Interviewer: The target is large ribosomal subunit protein uL24 from Deinococcus geothermalis, with this sequence: MPRPSAGSHHNDKLHVKKGDTVIVLRGKHKGQTGKVLLALPRDAKVVVEGVNLVTKHVKPSAANPQGGIEQREAALHASKVALVDPETGKPTRVRKAIVDGKKVRVAVKSGKVID

The starting design is a 72-residue minibinder: SDYQSPEERVDIMIYLYEMYSDEEFLRMGKSYIQPLSPEEFEEAKRILEERFRNDPETYRRMLELMEELFNQ

In silico complex, binder last:
């Protein structure tokens, strides 16, 4: 079979999307959970609420003329996170299914609809 | 699908604007964001205008960056 990973990785959907609750499986932030605030599929990254906080200098604006120092979530590789099953609270993989004529994601172990 | 809606692309641009300098915004935007068609550009412009109705200076700065990112 041809290798599909060259080039296609940048255009593929991530296993998670904005709004999903995820848990970090490995690395510096292992065990942390949060909601996906932003998906960056072309670089295989996600931004997760409360995870991987970095300090940044906020640009001055009309509302905050001096700017300041704030914390914001930096992106992390999507391979480091898994969906959390909203029914069980445990990490899960998903499979595609059709429910009421719509494609949805279903937790593989519990059988519960994630979408 | 791999399609990014104009709203999703605006979300990414707002994130990059908040996190990075203008130069980094332009460099990273080319990597993170699907190019906007003319119709998608006008929709993204309307979305930006709505989100920054109370901060027109930020709207102008982001519009300039978006124009540079996709219209060069």
């Amino acid at each position: 079979m041809p290798r599909p990973s060259a080039g296609s990785h940048h255009n593929d959907k991530l296993h998670v999307k904005k709004g999903d609750t995820v848990i970090v499986l490995r690395g510096k932030h292992k065990g942390q959970t949060g909601k996906v605030l932003l998906a960056l599929p072309r670089d295989a990254k996600v931004v997760v609420e409360g995870v991987n906080l970095v300090t940044k200098h906020v640009k001055p604006s009309a509302a905050n003329p001096q700017g300041g120092i704030e914390q914001r979530e930096a992106a992390l590789h999507a391979s480091k996170v898994a969906l959390v099953d909203p029914e069980t609270g445990k990490p899960t993989r998903v499979r595609k299914a059709i429910v009421d004529g719509k494609k949805v994601r279903v937790a593989v172990k519990s059988g519960k609809v994630i979408d | 699908s791999d399609y990014q809606s104009p709203e999703e692309r605006v979300d990414i641009m707002i994130y990059l604007y908040e996190m990075y300098s203008d130069e980094e915004f332009l460099r990273m935007g080319k990597s993170y964001i699907q190019p906007l068609s003319p119709e998608e550009f006008e929709e993204a412009k309307r979305i930006l205008e709505e989100r920054f109705r109370n901060d027109p200076e930020t709207y102008r700065r982001m519009l300039e960056l978006m124009e540079e990112l996709f219209n060069q």

Designer: Every structure and every effect described here rests on a computational prediction rather than a measurement.

Interviewer: Does E18D in the binder improve or worsen binding?

Designer: Neither; it is predicted to be neutral. Glu18, in the binder's first helix, makes a salt bridge with target Arg72 and a backbone hydrogen bond to target Lys56. The shorter aspartate keeps the hydrogen bond but loses the bridge, suggesting that this charge pair adds little. The starting design remains the reference, the best design so far.

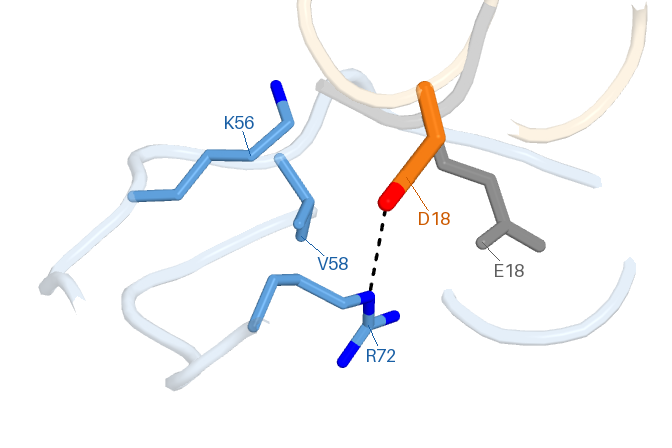
E18D beside target Lys56, Val58 and Arg72, with the old side chain gray, the new one orange and the target's residues blue. Dashes in these pictures mark polar contacts in a single prediction; the description keeps to bonds found in a majority of the models.

Interviewer: How does F52G compare with the reference in affinity?

Designer: It is predicted to outperform it by a wide margin. Phe52, in the binder's third helix, has no consistent target contact, and glycine only grazes target Ala62. But the binder repositions: its Gln4 meets target Pro41, its Glu18 hydrogen-bonds to target Ser61, and its Ser31 trades a bond to target Asp43 for packing against Arg42. Binder Ile33 loses its backbone bond to that arginine. Removing the bulky ring may let the helices settle more favorably on the target. F52G is carried forward.

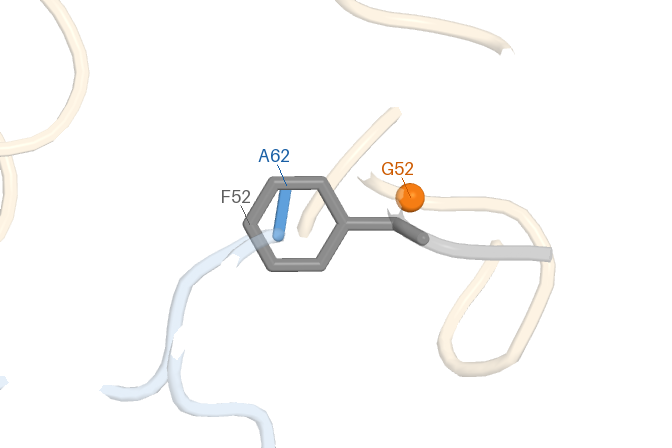
F52G with target Ala62.

Interviewer: Does D55L improve recognition of the target?

Designer: No, predicted recognition is essentially unaffected. Binder Asp55 sits in a loop with no lasting target contact. Leucine merely brushes target Ser61, while binder Thr58 stops resting against that serine. The added hydrophobic surface seems to find little to cover.

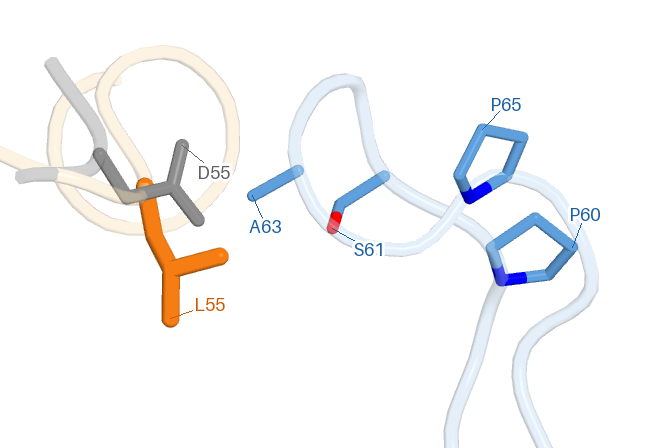
D55L with target Pro60, Ser61, Ala63 and Pro65.

Interviewer: Does L36M help or hurt binding?

Designer: Neither, according to the prediction. This binder loop position makes no regular contact with the target as leucine or as methionine, so exchanging similar hydrophobic residues probably leaves the interface alone.

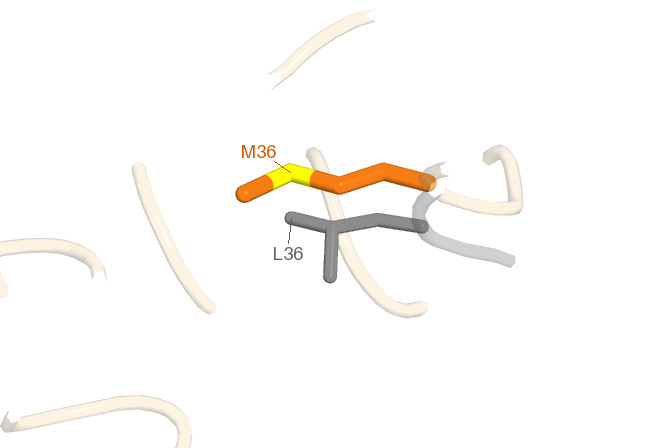
L36M, with no target residue near enough to be drawn.

Interviewer: How does the I14W variant measure up against the reference?

Designer: Its predicted affinity falls far short. Neither residue at this first-helix position engages the target consistently, yet the binder shifts and loses the contacts gained with F52G, those to target Pro41, Ser61 and Arg42. The large indole ring may be hard to accommodate in that arrangement, so Ile14 stays.

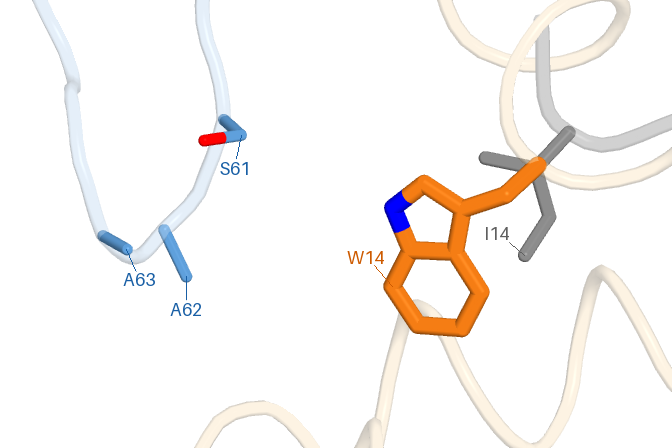
I14W with target Ser61, Ala62 and Ala63.

Interviewer: Does Y17F give better recognition?

Designer: No, modelled recognition is about the same. Tyr17, in the binder's first helix, lies against target Lys59 and hydrogen-bonds to it through its own backbone. Phenylalanine keeps neither interaction, which suggests that both are dispensable.

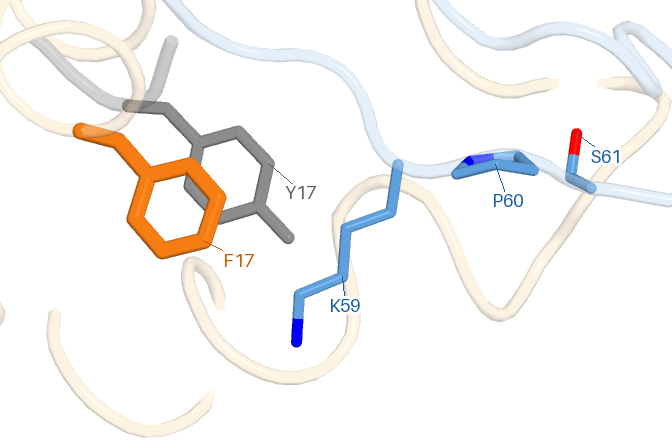
Y17F with target Lys59, Pro60 and Ser61.

Interviewer: Is binding stronger or weaker with R51F?

Designer: It is predicted to be much weaker. Arg51, in the binder's third helix, only skims target Ala62, and phenylalanine has no stable contact. The damage appears elsewhere as the binder moves: its Gln4 leaves target Pro41, its Ile12 leaves target Leu40, and its Tyr15 loses a hydrogen bond to the backbone of target Ala75. Replacing a flexible, charged side chain with an aromatic one may disturb how the helices sit.

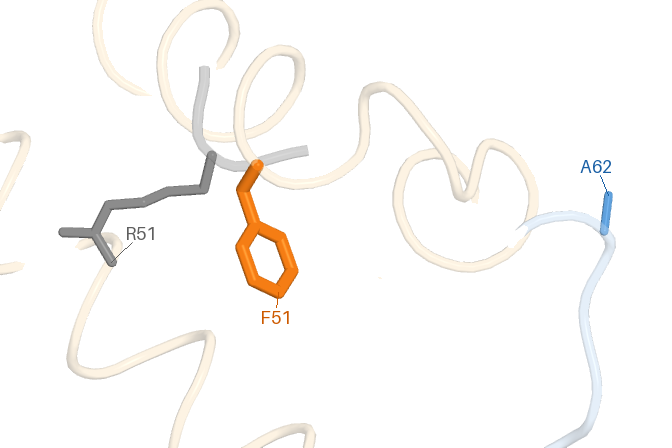
R51F with target Ala62.

Interviewer: Where does Y17W stand relative to the reference?

Designer: It outperforms it in predicted affinity. Like phenylalanine, tryptophan gives up the contacts with target Lys59 and makes no consistent new ones. Elsewhere, binder Asp55 now rests against target Ala62 and hydrogen-bonds to its backbone, while binder Glu18 and Thr58 lose their contacts with target Ser61. Since phenylalanine is neutral, the larger ring may help indirectly, though the contacts don't establish how. Y17W joins F52G in the new reference.

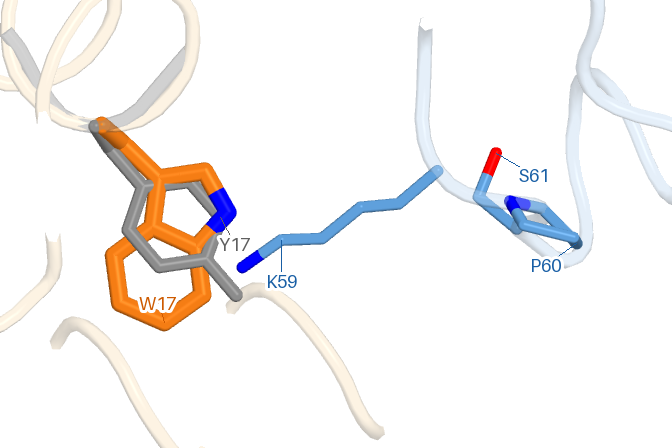
Y17W with target Lys59, Pro60 and Ser61.

Interviewer: Does D55I confer improved recognition?

Designer: No, computed recognition hardly changes. Isoleucine in this binder loop cannot make aspartate's hydrogen bond to the backbone of target Ala62, but it still lies against Ser61 and Ala62 and also reaches Pro65. Binder Trp17 and Glu18 gain hydrogen bonds to the same target loop. The gains and the loss may offset each other, and Asp55 stays.

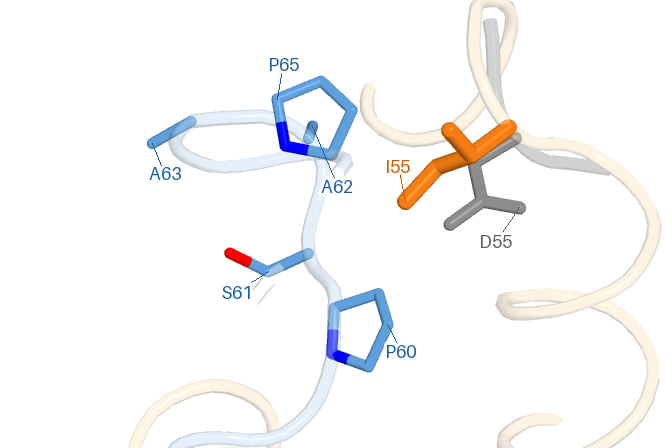
D55I with target Pro60, Ser61, Ala62, Ala63 and Pro65.

Interviewer: Does Y20L improve or worsen binding?

Designer: Neither; it looks neutral in the prediction. Tyr20, in a binder loop, has only glancing contacts with target Lys45, Lys56 and Ala75, whereas leucine bonds through its backbone to target Lys59. Binder Ile14 and Trp17 also gain contacts with that target loop, but binder Ile12 leaves target Leu38 and binder Asp55 leaves target Ala62. Contacts seem to be redistributed without net benefit.

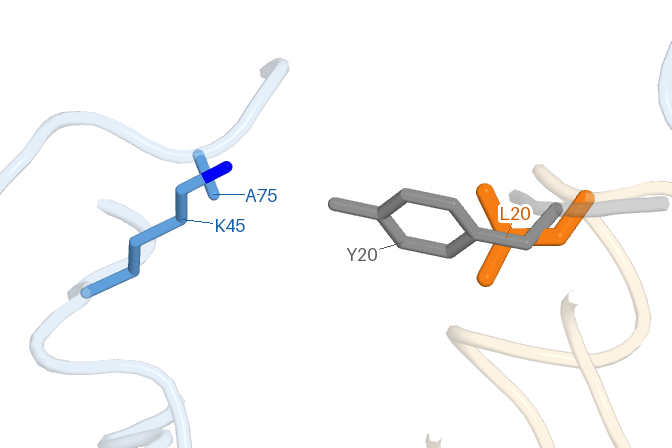
Y20L with target Lys45 and Ala75.

Interviewer: How does N54M compare with the reference?

Designer: It falls far below it in predicted affinity. Asn54, in a binder loop, lightly touches target Ala62 and Ala63. Methionine packs against target Ser61 and Ala62, and binder Trp17 and Glu18 gain hydrogen bonds nearby. However, the binder shifts, its Gln4 losing target Ala39 and Pro41 and its Ser31 losing target Arg42. A closer fit on one target loop apparently comes at the expense of another part of the site.

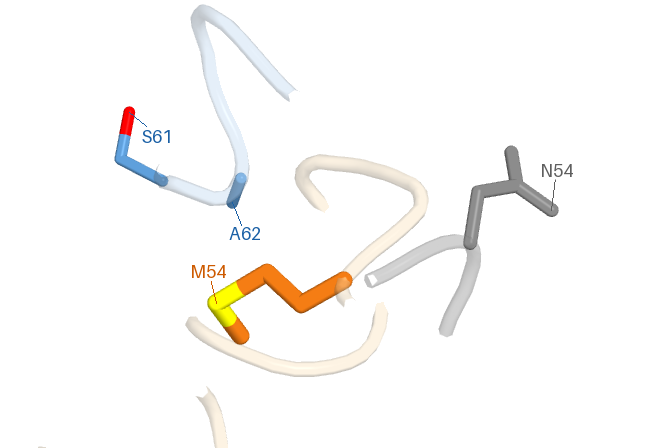
N54M with target Ser61 and Ala62, the old binder laid onto the new pose.

Interviewer: Is the target recognized better with D11V?

Designer: No, predicted recognition worsens sharply. Asp11, in the binder's first helix, forms a salt bridge with target Lys18. With valine, the binder cannot be placed reliably, so there are no new contacts to interpret. Losing the bridge need not be the cause: valine branches close to the backbone, which suits helices poorly and could unsettle this one.

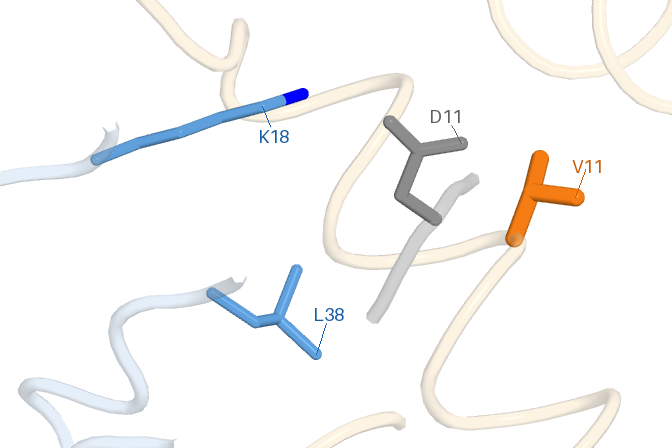
D11V with target Lys18 and Leu38, the variant laid onto the earlier design's pose.

Interviewer: Does Y15E strengthen or weaken binding?

Designer: It is predicted to weaken it greatly. Tyr15, in the binder's first helix, packs against target Leu38 and Val47 and hydrogen-bonds to the backbone of target Glu73 and Ala75. With glutamate, no trustworthy bound arrangement emerges. A plausible reason is that it removes the ring and brings a charge to a hydrophobic patch, where shedding water would be costly.

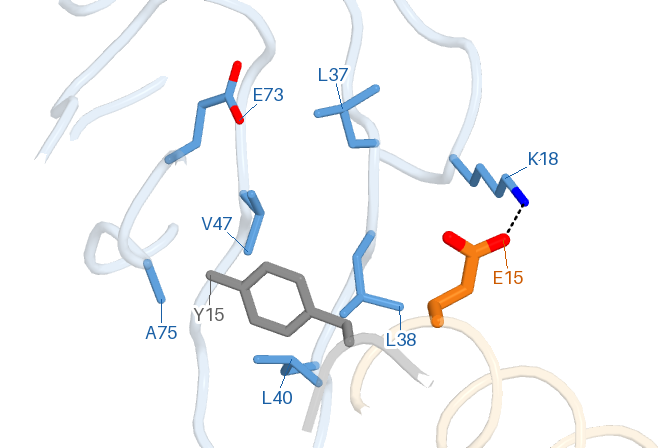
Y15E with target residues including Leu38, Val47, Glu73 and Ala75.

Interviewer: How does the affinity of Y32D compare?

Designer: It is predicted to match the reference closely. Tyr32, in the binder's second helix, lies against target Leu40, Pro41 and Arg42, and hydrogen-bonds to target Asp43 and the Arg42 backbone. Aspartate keeps contact with all four, although it puts a negative charge near that of Asp43. The binder shifts, gaining contacts through its Glu8, Ile14 and Leu16 while losing some through Gln4 and Ile12. That adjustment may compensate for the missing ring.

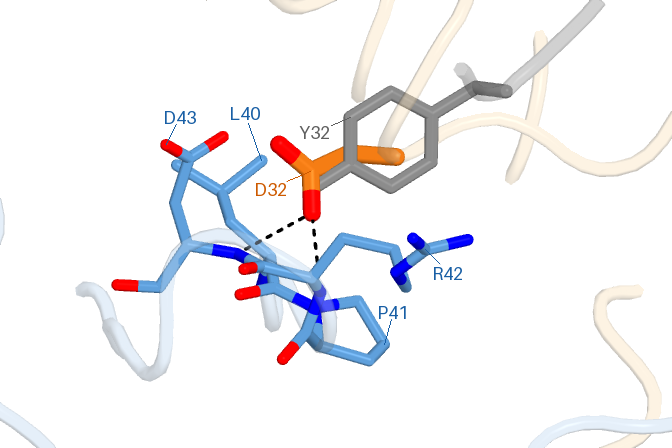
Y32D with target Leu40, Pro41, Arg42 and Asp43.

Interviewer: Does Y15M improve recognition?

Designer: No, modelled recognition is far worse. Methionine preserves the packing against target Leu38 and Val47, but lacks tyrosine's hydrogen bonds to the backbone of target Glu73 and Ala75. Binder Ile12 also loses touch with target Leu38. Together with Y15E, this suggests that the site needs both a hydrophobic body and a well-placed hydroxyl.

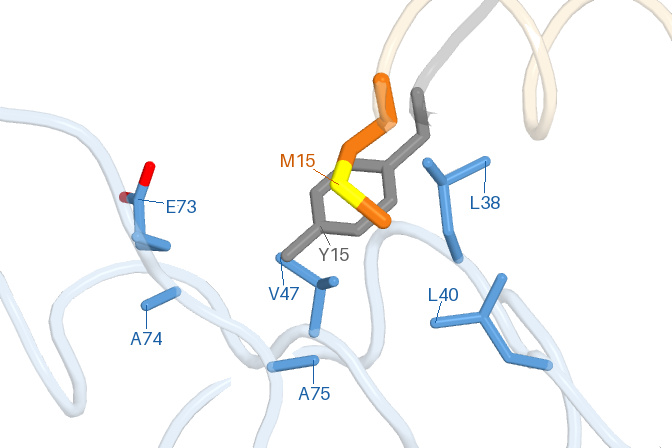
Y15M with target residues including Leu38, Val47, Glu73 and Ala75.

Interviewer: Does D11Y help or hurt binding?

Designer: Neither; predicted binding is about level. The salt bridge to target Lys18 disappears, and tyrosine only brushes that lysine and target Leu38. Binder Trp17 and Glu18 gain contacts around target Ser61, while binder Ile12 loses target Leu38 and binder Asp55 loses target Ala62. The bridge therefore seems replaceable, and valine's cost may owe more to its shape or to a lack of compensating contacts.

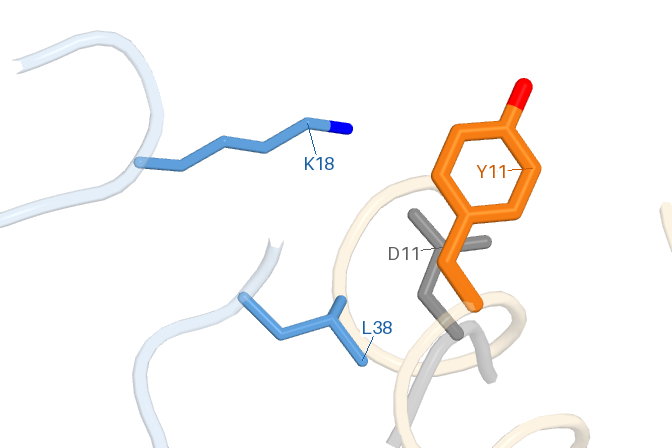
D11Y with target Lys18 and Leu38.

Interviewer: Which design is best overall?

Designer: The one carrying F52G and Y17W. It is predicted to bind far better than the start, and its interface is modelled with confidence. Its sequence is: SDYQSPEERVDIMIYLWEMYSDEEFLRMGKSYIQPLSPEEFEEAKRILEERGRNDPETYRRMLELMEELFNQ

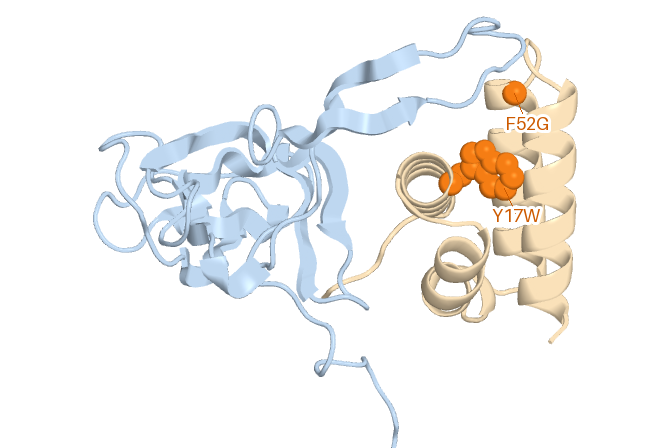
The whole final complex, with the target pale blue, the binder pale orange and the F52G and Y17W substitutions as orange spheres.

Interviewer: What does this target want from a binder?

Designer: The predictions favor tyrosine at binder position 15 most clearly, with its ring on target Leu38 and Val47 and its hydroxyl reaching the target backbone. Hydrophobic binder residues flank it, Ile12 on target Leu38 and Leu40, and Met19 on target Lys56, Arg72 and Ala74, though no variant tests either. Binder Asp11 and Asp22 pair with target Lys18 and Lys59, respectively. Binder Gln4, Ser31 and Tyr32 cover the target stretch from Ala39 to Asp43, and binder Asp55 meets target Ser61 and Ala62. There is some latitude here: position 11 accepts tyrosine, 32 accepts aspartate and 55 accepts isoleucine.

The predictions also favor glycine at binder position 52 and tryptophan at 17, which seem to act on how the binder sits, since neither makes much direct contact. They disfavor glutamate or methionine at 15, valine at 11, tryptophan at 14, phenylalanine at 51 and methionine at 54. Extra contacts with the target loop around Ser61 are not enough to improve predicted binding, so each substitution is best judged by what happens across the whole interface.